# Reading a nanobody interface on a cyanobacterial Ig-like domain

## The target surface under the binder

Q: What does the binder cover?

A: The target is an Ig-like domain-containing protein from Nostocales, an order of cyanobacteria; the sequence here may be one domain of it. The covered surface has three neighbouring parts. One is strongly acidic: the loop G43 to E47, with E81 close by and the greasy ring of F82 beside it. The second is the stretch S109 to T114, small and polar at first, with F113 further along. The third is the threonine-rich segment T125 to T128.

MYKKILLFFAITSMSAILTPTSSLAQTTGFQTPTGNIQCELVGEEQEKLRCEIGSSLRPRPPQPYRGFCEFDWGDGLLLSEFGKPNILCISDTIRDRNKYVLPYGSSWSNGGFTCVSRRTGLTCTNTTGNGFFLSREKWRVF

Q: And what sits on it?

A: A nanobody, a single-domain antibody fragment that binds through three loops, CDR1, CDR2 and CDR3. Its residues are numbered sequentially along the chain, not by an antibody scheme. In the starting model, the CDR2 residues R50, R54 and K56 face the target's glutamates, L58 rests against Q46 and F82, T32 in CDR1 meets S109 to G111, and F96 in CDR3 lies on T127.

DVQLQESGGGLVQAGGSLRLSCAASGSISSFTTVGWWRQAPGKEREFVARINSRGKILLADSVKGRFTISIDSAENTLALQMNRLKPEDTAVYYCFAHNGQPYWGQGTQVTVSS

Predicted structure:
């Protein structure tokens, strides 16, 4: 009986480690420590998280699957507050070397978005649990 | 551990009004967003309204002009004022909050009779 309780507390402690730093993210955007990935909240009342990656999406998608893009694509993702992300379709940039640097092991939260920075990559999620993983080597949406 | 508790649900005739409240065990101002979702029988849970920590309000198109979302800082509660209710507003209404991870209340039933 006590062994099951101890295992339960240990599992709970590991889960709690993932949440405590969200109150530090008062900025509307951030960059990863290398600056390769940069994110910014965009939009008026319905907000979106726009993330750009300097090393491009790898592998590069051949076409945006959710619509036409007559600008550039393959350099980022756009995450709405609800639903799955889209391939970013843009002719400009949000990159700014003065953005808040989100340290490895830390999280950033604003509105309905949460991002966790790790050496292996950046994971961002929205209110519905949809999101993406982004790194130099790979990307995926979920 | 965050706990959210809804109240104010019930039965109301079409055209009537209800006010839902959500009490939080922690400060509501500590969340990056708070709001309401609803789930009708046989349907997926759908977004209704939210206020975020920058004070921006978003309402679902189906409730714009009829529902108002607000925070009472003194009572530490989130409210949803629902006016001109329709039978299609019948659902379980869930309070939600987000501070890096989501939290949900247990829900309160709203039934709108024709």
């Amino acid at each position: 009986m006590y062994k099951k309780i101890l295992l339960f507390f240990a599992i709970t402690s590991m889960s709690a480690i993932l949440t405590p730093t969200s109150s530090l993210a008062q900025t509307t955007g951030f960059q990863t420590p290398t600056g390769n990935i940069q994110c910014e909240l965009v939009g008026e009342e319905q907000e979106k998280l726009r993330c750009e990656i300097g090393s491009s999406l790898r592998p590069r998608p051949p076409q945006p699957y959710r619509g036409f893009c007559e600008f550039d694509w393959g350099d980022g993702l756009l995450l709405s507050e609800f639903g799955k992300p889209n391939i970013l379709c843009i002719s400009d940039t949000i990159r700014d070397r003065n953005k808040y640097v989100l340290p490895y092991g830390s999280s950033w939260s604003n509105g309905g978005f949460t991002c966790v920075s790790r050496r292996t990559g950046l994971t961002c999620t929205n209110t519905t649990g949809n999101g993406f993983f982004l790194s130099r080597e790979k990307w995926r949406v979920f | 551990d965050v706990q959210l508790q809804e109240s104010g649900g019930g039965l109301v005739q079409a055209g009537g009004s209800l006010r839902l409240s959500c009490a939080a065990s922690g400060s509501i101002s500590s969340f990056t967003t708070v709001g309401w979702w609803r789930q009708a029988p046989g349907k997926e849970r759908e977004f209704v309204a939210r206020i975020n920590s920058r004070g921006k309000i978003l309402l679902a198109d189906s409730v714009k002009g009829r529902f108002t979302i607000s925070i009472d800082s003194a009572e530490n509660t989130l409210a949803l004022q629902m006016n001109r209710l329709k039978p299609e507003d019948t659902a379980v209404y869930y309070c939600f909050a987000h501070n890096g991870q989501p939290y949900w209340g247990q829900g309160t039933q709203v039934t709108v009779s024709s």

Q: How is a better design recognised?

A: By computation only: both the structures of the complexes and the verdicts on binding are predicted, and nothing has been measured. Each mutant changes the best design so far and replaces it only if it is predicted to bind better.

## CDR2 and CDR1 over the glutamates and S109 to G111

Q: Suppose someone swapped in R54→F, in CDR2 of the starting design. Would that be an upgrade for binding?

A: No, a downgrade, and a large one by prediction. R54 forms a salt bridge with the target's E47 and a hydrogen bond to N110. The mutant has no reliably modelled placement, so F54's own contacts can't be read. A likely reason is charge: phenylalanine has none to offer a glutamate. R54 stays.

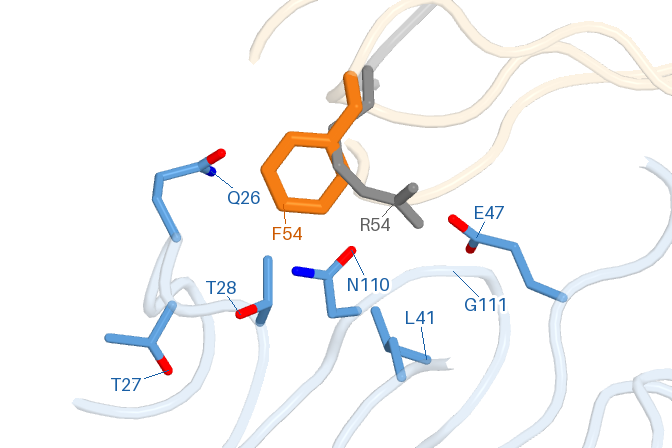
R54→F in close-up, with the old side chain gray, the new one orange and target residues Q26, T27, T28, L41, E47, N110 and G111 blue. These views use one predicted model apiece and draw its polar contacts as dashes; the discussion ignores those that don't recur across predictions.

Q: How would you describe the impact of T32→S, in CDR1, on binding?

A: Negative, most likely; the mutant is predicted to be worse than the best design so far, which is still the starting one. T32 lies against S109, N110 and G111 of the target, and its side chain hydrogen-bonds to the backbone of G111. Serine keeps the hydroxyl but lacks threonine's methyl group, so lost packing may be the cost. The model is too unsure of the mutant's pose to show it directly.

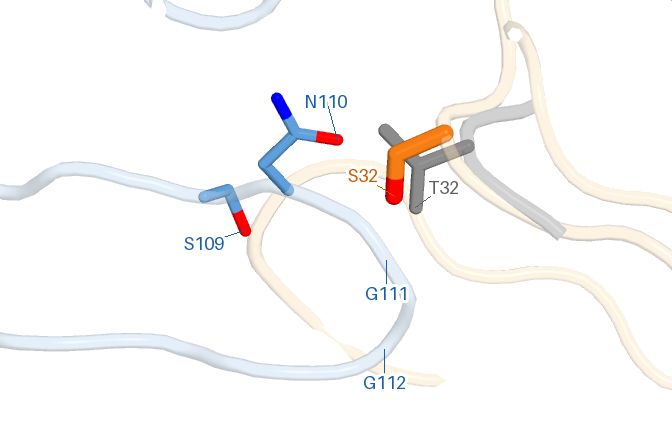
T32→S in close-up, with target residues S109, N110, G111 and G112.

Q: Can you tell me whether L58→V, at the end of CDR2, improves or worsens binding to the target?

A: It worsens it, by a wide predicted margin, so L58 remains. This leucine rests on Q46 and F82 of the target, a greasy patch beside the acidic loop. Valine is also greasy, but it is smaller and branches closer to the backbone, so it probably fills the patch less well. That is an inference, since the mutant's position on the target is not predicted with confidence.

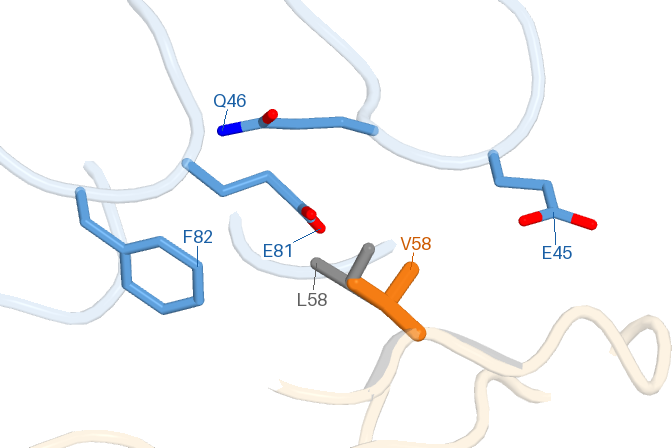
L58→V in close-up, with the new side chain laid onto the earlier design's pose, near target residues E45, Q46, E81 and F82.

Q: I'm tempted to drop T32→I from the panel. Would that mean missing a better binder?

A: No, drop it; predicted binding declines sharply. The best design so far is unchanged, and its T32 both touches S109 to G111 and hydrogen-bonds to the backbone of G111. Isoleucine is bulkier and has no hydroxyl, so it cannot make that hydrogen bond, which plausibly hurts on such a polar stretch. No trustworthy pose emerges for the mutant, so any new contacts are unknown.

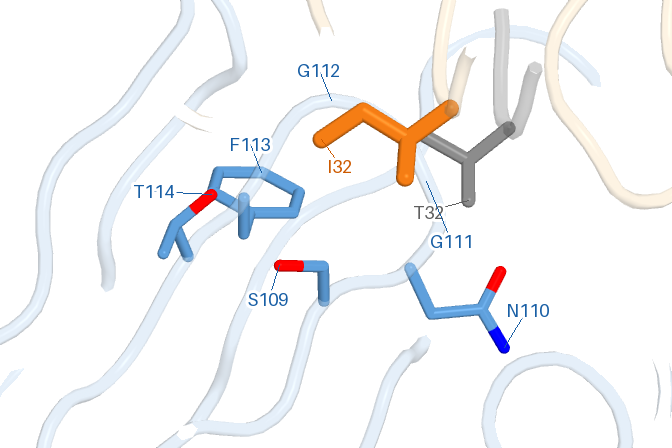
T32→I in close-up, with target residues S109, N110, G111, G112, F113 and T114.

Q: Suppose someone swapped in R50→S, at the start of CDR2. Would that be an upgrade for binding?

A: No, a downgrade, with a large predicted loss. R50 reaches two acidic residues of the target: it forms a salt bridge with E81 and a hydrogen bond to the backbone of E45. Serine is short and uncharged, so it presumably can do neither job. The model gives no dependable view of the mutant's interface, and R50 is kept.

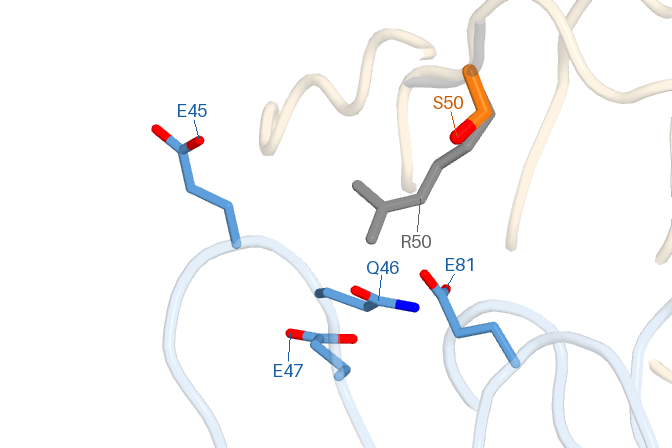
R50→S in close-up, with the new side chain laid onto the earlier design's pose, near target residues E45, Q46, E47 and E81.

Q: How would you describe the impact of R50→H, at the same position, on binding?

A: Negative, most likely, and again by a large margin against the unchanged best design. Histidine is polar and can carry a positive charge, but it is shorter than arginine and often neutral near physiological pH. It is therefore a doubtful substitute for the salt bridge with the target's E81. Here too the predicted placement is too uncertain to show what H50 would touch.

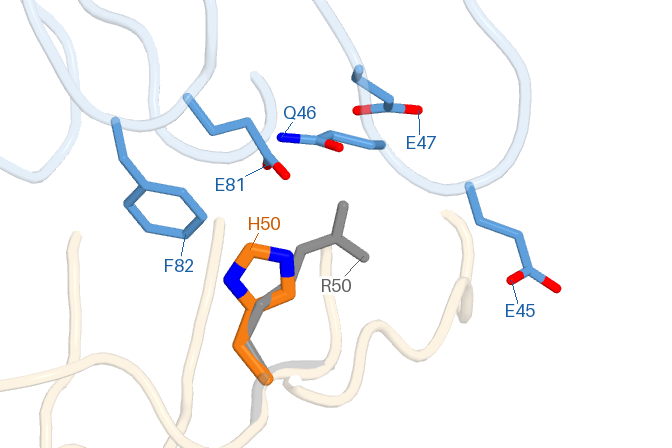
R50→H in close-up, with the new side chain laid onto the earlier design's pose, near target residues E45, Q46, E47, E81 and F82.

## CDR1 and CDR2 between T127 and the acidic loop

Q: Can you tell me whether T33→Q, in CDR1, improves or worsens binding to the target?

A: It improves it, by prediction, and Q33 is carried forward into the best design so far. T33 merely lies against the target's G111. Q33 keeps that contact and adds a hydrogen bond to T127. The longer, polar side chain probably helps by reaching a partner that threonine does not.

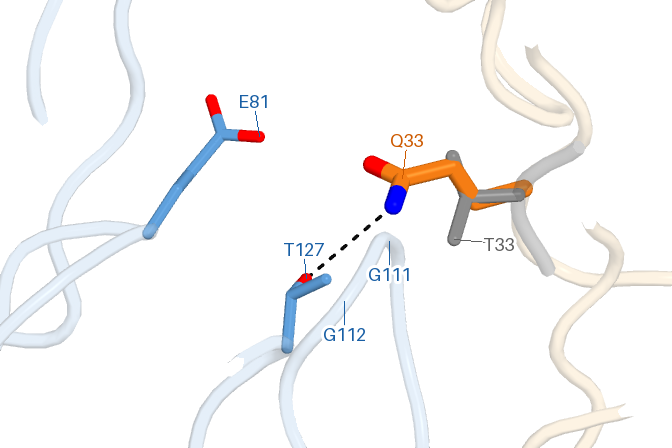
T33→Q in close-up, with target residues E81, G111, G112 and T127.

Q: I'm tempted to drop L58→I from the panel. Would that mean missing a better binder?

A: No, drop it; binding is predicted to fall far below that of the best design so far, the one with Q33. L58 now touches E45 as well as Q46 and F82 on the target. Isoleucine has as many carbons as leucine but, like valine, branches next to the backbone. Shape, and not just greasiness, therefore seems to matter here, though the mutant's pose is too uncertain to confirm it.

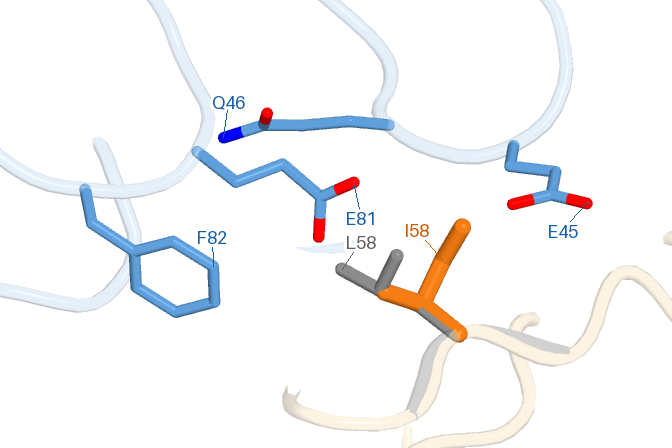
L58→I in close-up, with the new side chain laid onto the earlier design's pose, near target residues E45, Q46, E81 and F82.

Q: Suppose someone swapped in K56→R, in CDR2. Would that be an upgrade for binding?

A: No, a downgrade, by prediction, so K56 stays. The contacts do not explain why. K56 forms a salt bridge with the target's E47; R56 keeps it, and adds packing on E44 and a hydrogen bond to that residue's backbone. Q33 even gains a hydrogen bond to E81. A longer list of contacts is evidently no guarantee of a better prediction.

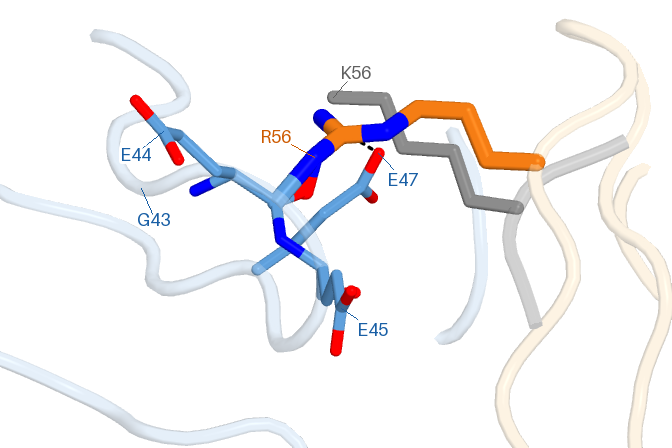
K56→R in close-up, with target residues G43, E44, E45 and E47.

Q: How would you describe the impact of S53→N, in CDR2, on binding?

A: Positive, most likely; the mutant is predicted to beat the best design so far and takes its place, now carrying Q33 and N53. S53 has only a slight contact with the target's N110. N53 hydrogen-bonds to N110 and to the backbone of G111, while Q33 gains a hydrogen bond to E81. The larger, polar amide side chain suits this polar stretch, which is the likely reason for the gain.

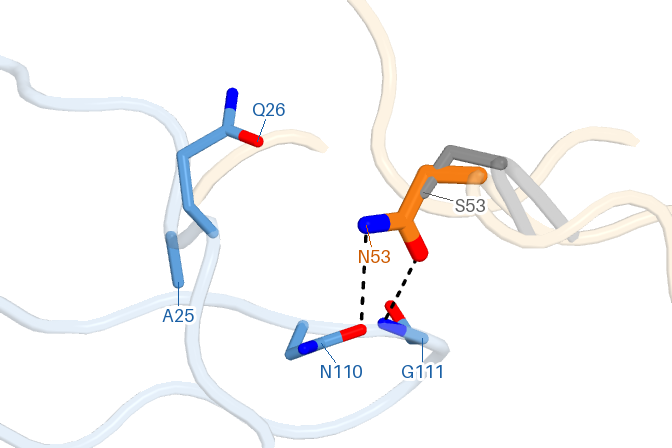
S53→N in close-up, with target residues A25, Q26, N110 and G111.

Q: Can you tell me whether T32→N, in CDR1, improves or worsens binding to the target?

A: It worsens it, according to the prediction, and T32 is retained. N32 still lies against S109, N110 and G111 of the target, but the hydrogen bond from T32 to the backbone of G111 is gone. That loss is the simplest explanation: asparagine is polar, yet it does not replace the bond in the model.

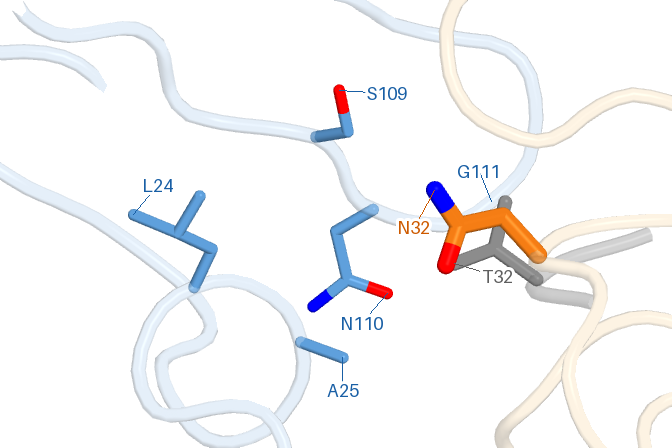
T32→N in close-up, with target residues L24, A25, S109, N110 and G111.

Q: I'm tempted to drop T32→Q from the panel. Would that mean missing a better binder?

A: No, drop it; predicted binding declines by a large margin against the design with Q33 and N53. Q32 touches only S109 on the target, losing N110 and G111. Elsewhere, Q33 loses its hydrogen bond to T127 and R54 loses the one to N110. New packing by R54 on L41 and E47, and by K56 on E44, does not make up for it. Glutamine is probably too large for this spot.

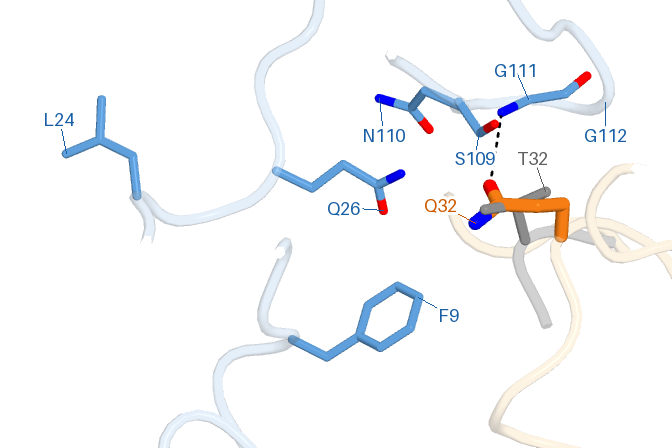
T32→Q in close-up, with target residues F9, L24, Q26, S109, N110, G111 and G112.

## CDR3 and the neighbouring loops

Q: Suppose someone swapped in H98→Y, in CDR3. Would that be an upgrade for binding?

A: Yes, an upgrade, by prediction, and the best design so far now carries Q33, N53 and Y98. H98 only grazes the target between G111 and T114. Y98 lies firmly against G112, F113 and T127, and hydrogen-bonds to T114. Q33 loses its hydrogen bond to T127, a cost that seems to be outweighed. Tyrosine's large aromatic ring with a hydroxyl suits a surface that is part greasy, part polar.

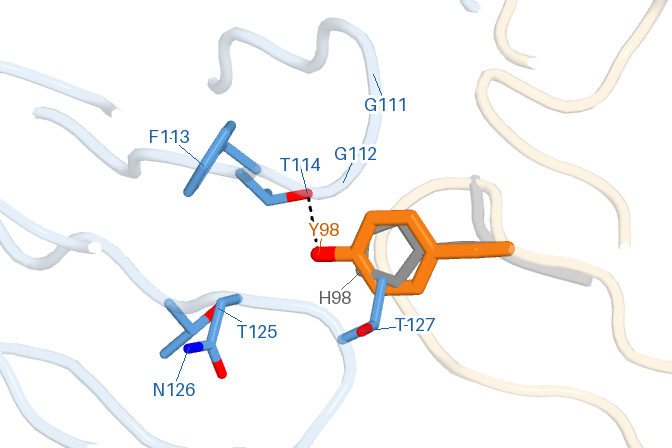
H98→Y in close-up, with target residues G111, G112, F113, T114, T125, N126 and T127.

Q: How would you describe the impact of S30→H, in CDR1, on binding?

A: Negligible, most likely; the mutant is predicted to be about level with the best design so far, which stays as it is. S30 has only a faint contact with the target's L24, and H30 holds no lasting contact at all. With so little at stake at this edge of the interface, a neutral result is unsurprising.

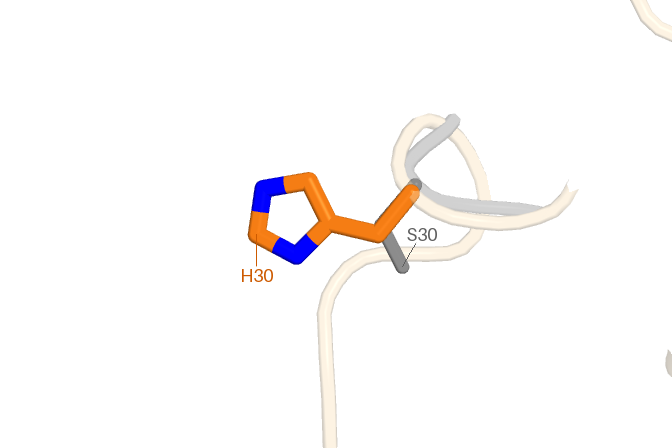
S30→H in close-up, with no target residue near enough to be drawn.

Q: Can you tell me whether N52→V, in CDR2, improves or worsens binding to the target?

A: It worsens it, with a large predicted drop, so N52 remains. N52 hydrogen-bonds to the target's E47, the same glutamate that R54 and K56 engage. Valine's side chain is purely greasy and cannot form a hydrogen bond, which is the probable problem. The mutant's binding pose is not predicted reliably enough to say more.

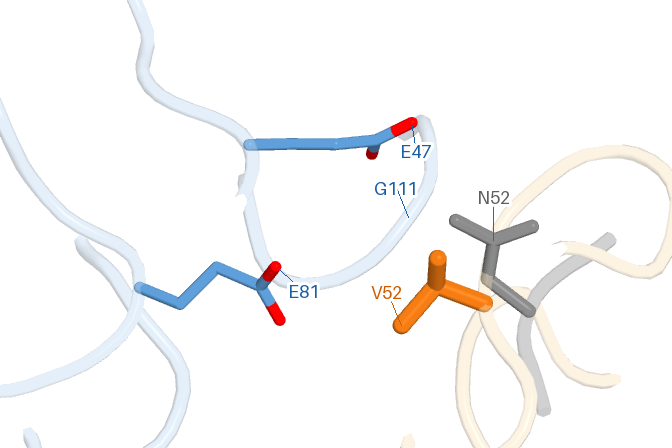
N52→V in close-up, with the new side chain laid onto the earlier design's pose, near target residues E47, E81 and G111.

Q: I'm tempted to drop Y98→S from the panel. Would that mean missing a better binder?

A: No, drop it; binding is predicted to decline sharply, and Y98 is kept. S98 makes no stable contact with the target, so the packing on G112, F113 and T127 and the hydrogen bond to T114 all vanish. T32 also loses its packing on G111 and its hydrogen bond there, and R54 loses its bond to N110. Q33 regains T127 and R54 gains packing on L41, without rescuing the mutant. Serine is probably too small to replace the ring.

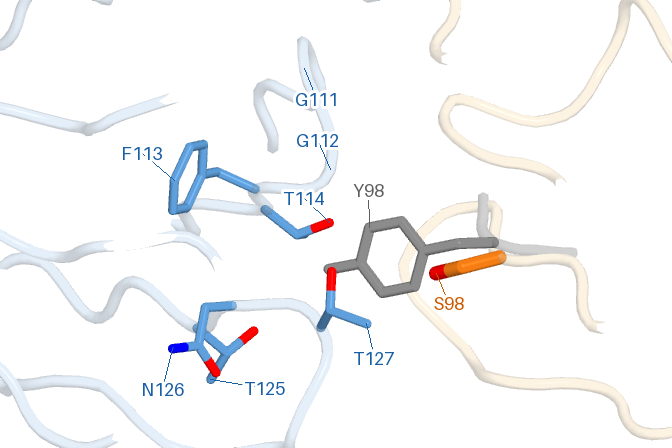
Y98→S in close-up, with target residues G111, G112, F113, T114, T125, N126 and T127.

Q: Suppose someone swapped in G100→I, near the end of CDR3. Would that be an upgrade for binding?

A: No, more of a wash, by prediction, and G100 stays. Glycine has only slight contact with S109 and T114 of the target, while I100 lies firmly against T114. The added greasy contact brings no predicted gain, perhaps because a polar threonine offers it little.

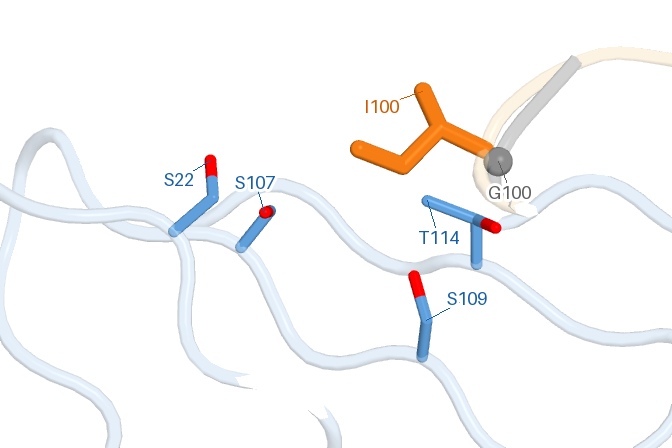
G100→I in close-up, with target residues S22, S107, S109 and T114.

Q: Which design comes out best overall?

A: The one with T33→Q, S53→N and H98→Y together. It is predicted to bind far better than the starting design, and its modelled interface is confident.

DVQLQESGGGLVQAGGSLRLSCAASGSISSFTQVGWWRQAPGKEREFVARINNRGKILLADSVKGRFTISIDSAENTLALQMNRLKPEDTAVYYCFAYNGQPYWGQGTQVTVSS

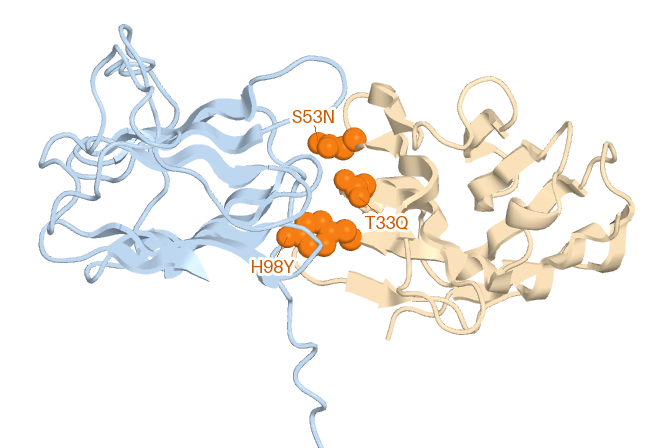
The whole final complex, with the target pale blue, the binder pale orange and the side chains that differ from the start shown as orange spheres.

## What this target wants from a binder

Q: Which positions carry the interface, and what does each need?

A: The predictions favor positive charge against the acidic loop. R50 pairs with E81, while R54 and K56 pair with E47. Serine and histidine both fail at 50, and phenylalanine fails at 54. At 56 even arginine is predicted to be worse than lysine, for reasons the contacts leave open. N52 should stay polar to serve E47.

Position 58 favors leucine specifically, since both valine and isoleucine fall far behind. Position 32 favors threonine: serine, isoleucine, asparagine and glutamine all lose, which suggests a need for its small size, methyl group and hydroxyl together.

Near the S109 to T114 stretch, longer polar side chains pay off at 33 and 53, and a large aromatic one with a hydroxyl pays off at 98, where serine undoes the benefit.

Q: What is best avoided?

A: Removing charge or polarity where the binder meets glutamates, and assuming that similar side chains are interchangeable. Positions 30 and 100 look tolerant of the one change tried at each, so they promise less than the positions above. All of this is what the predictions favor; whether any of these designs really binds remains to be tested.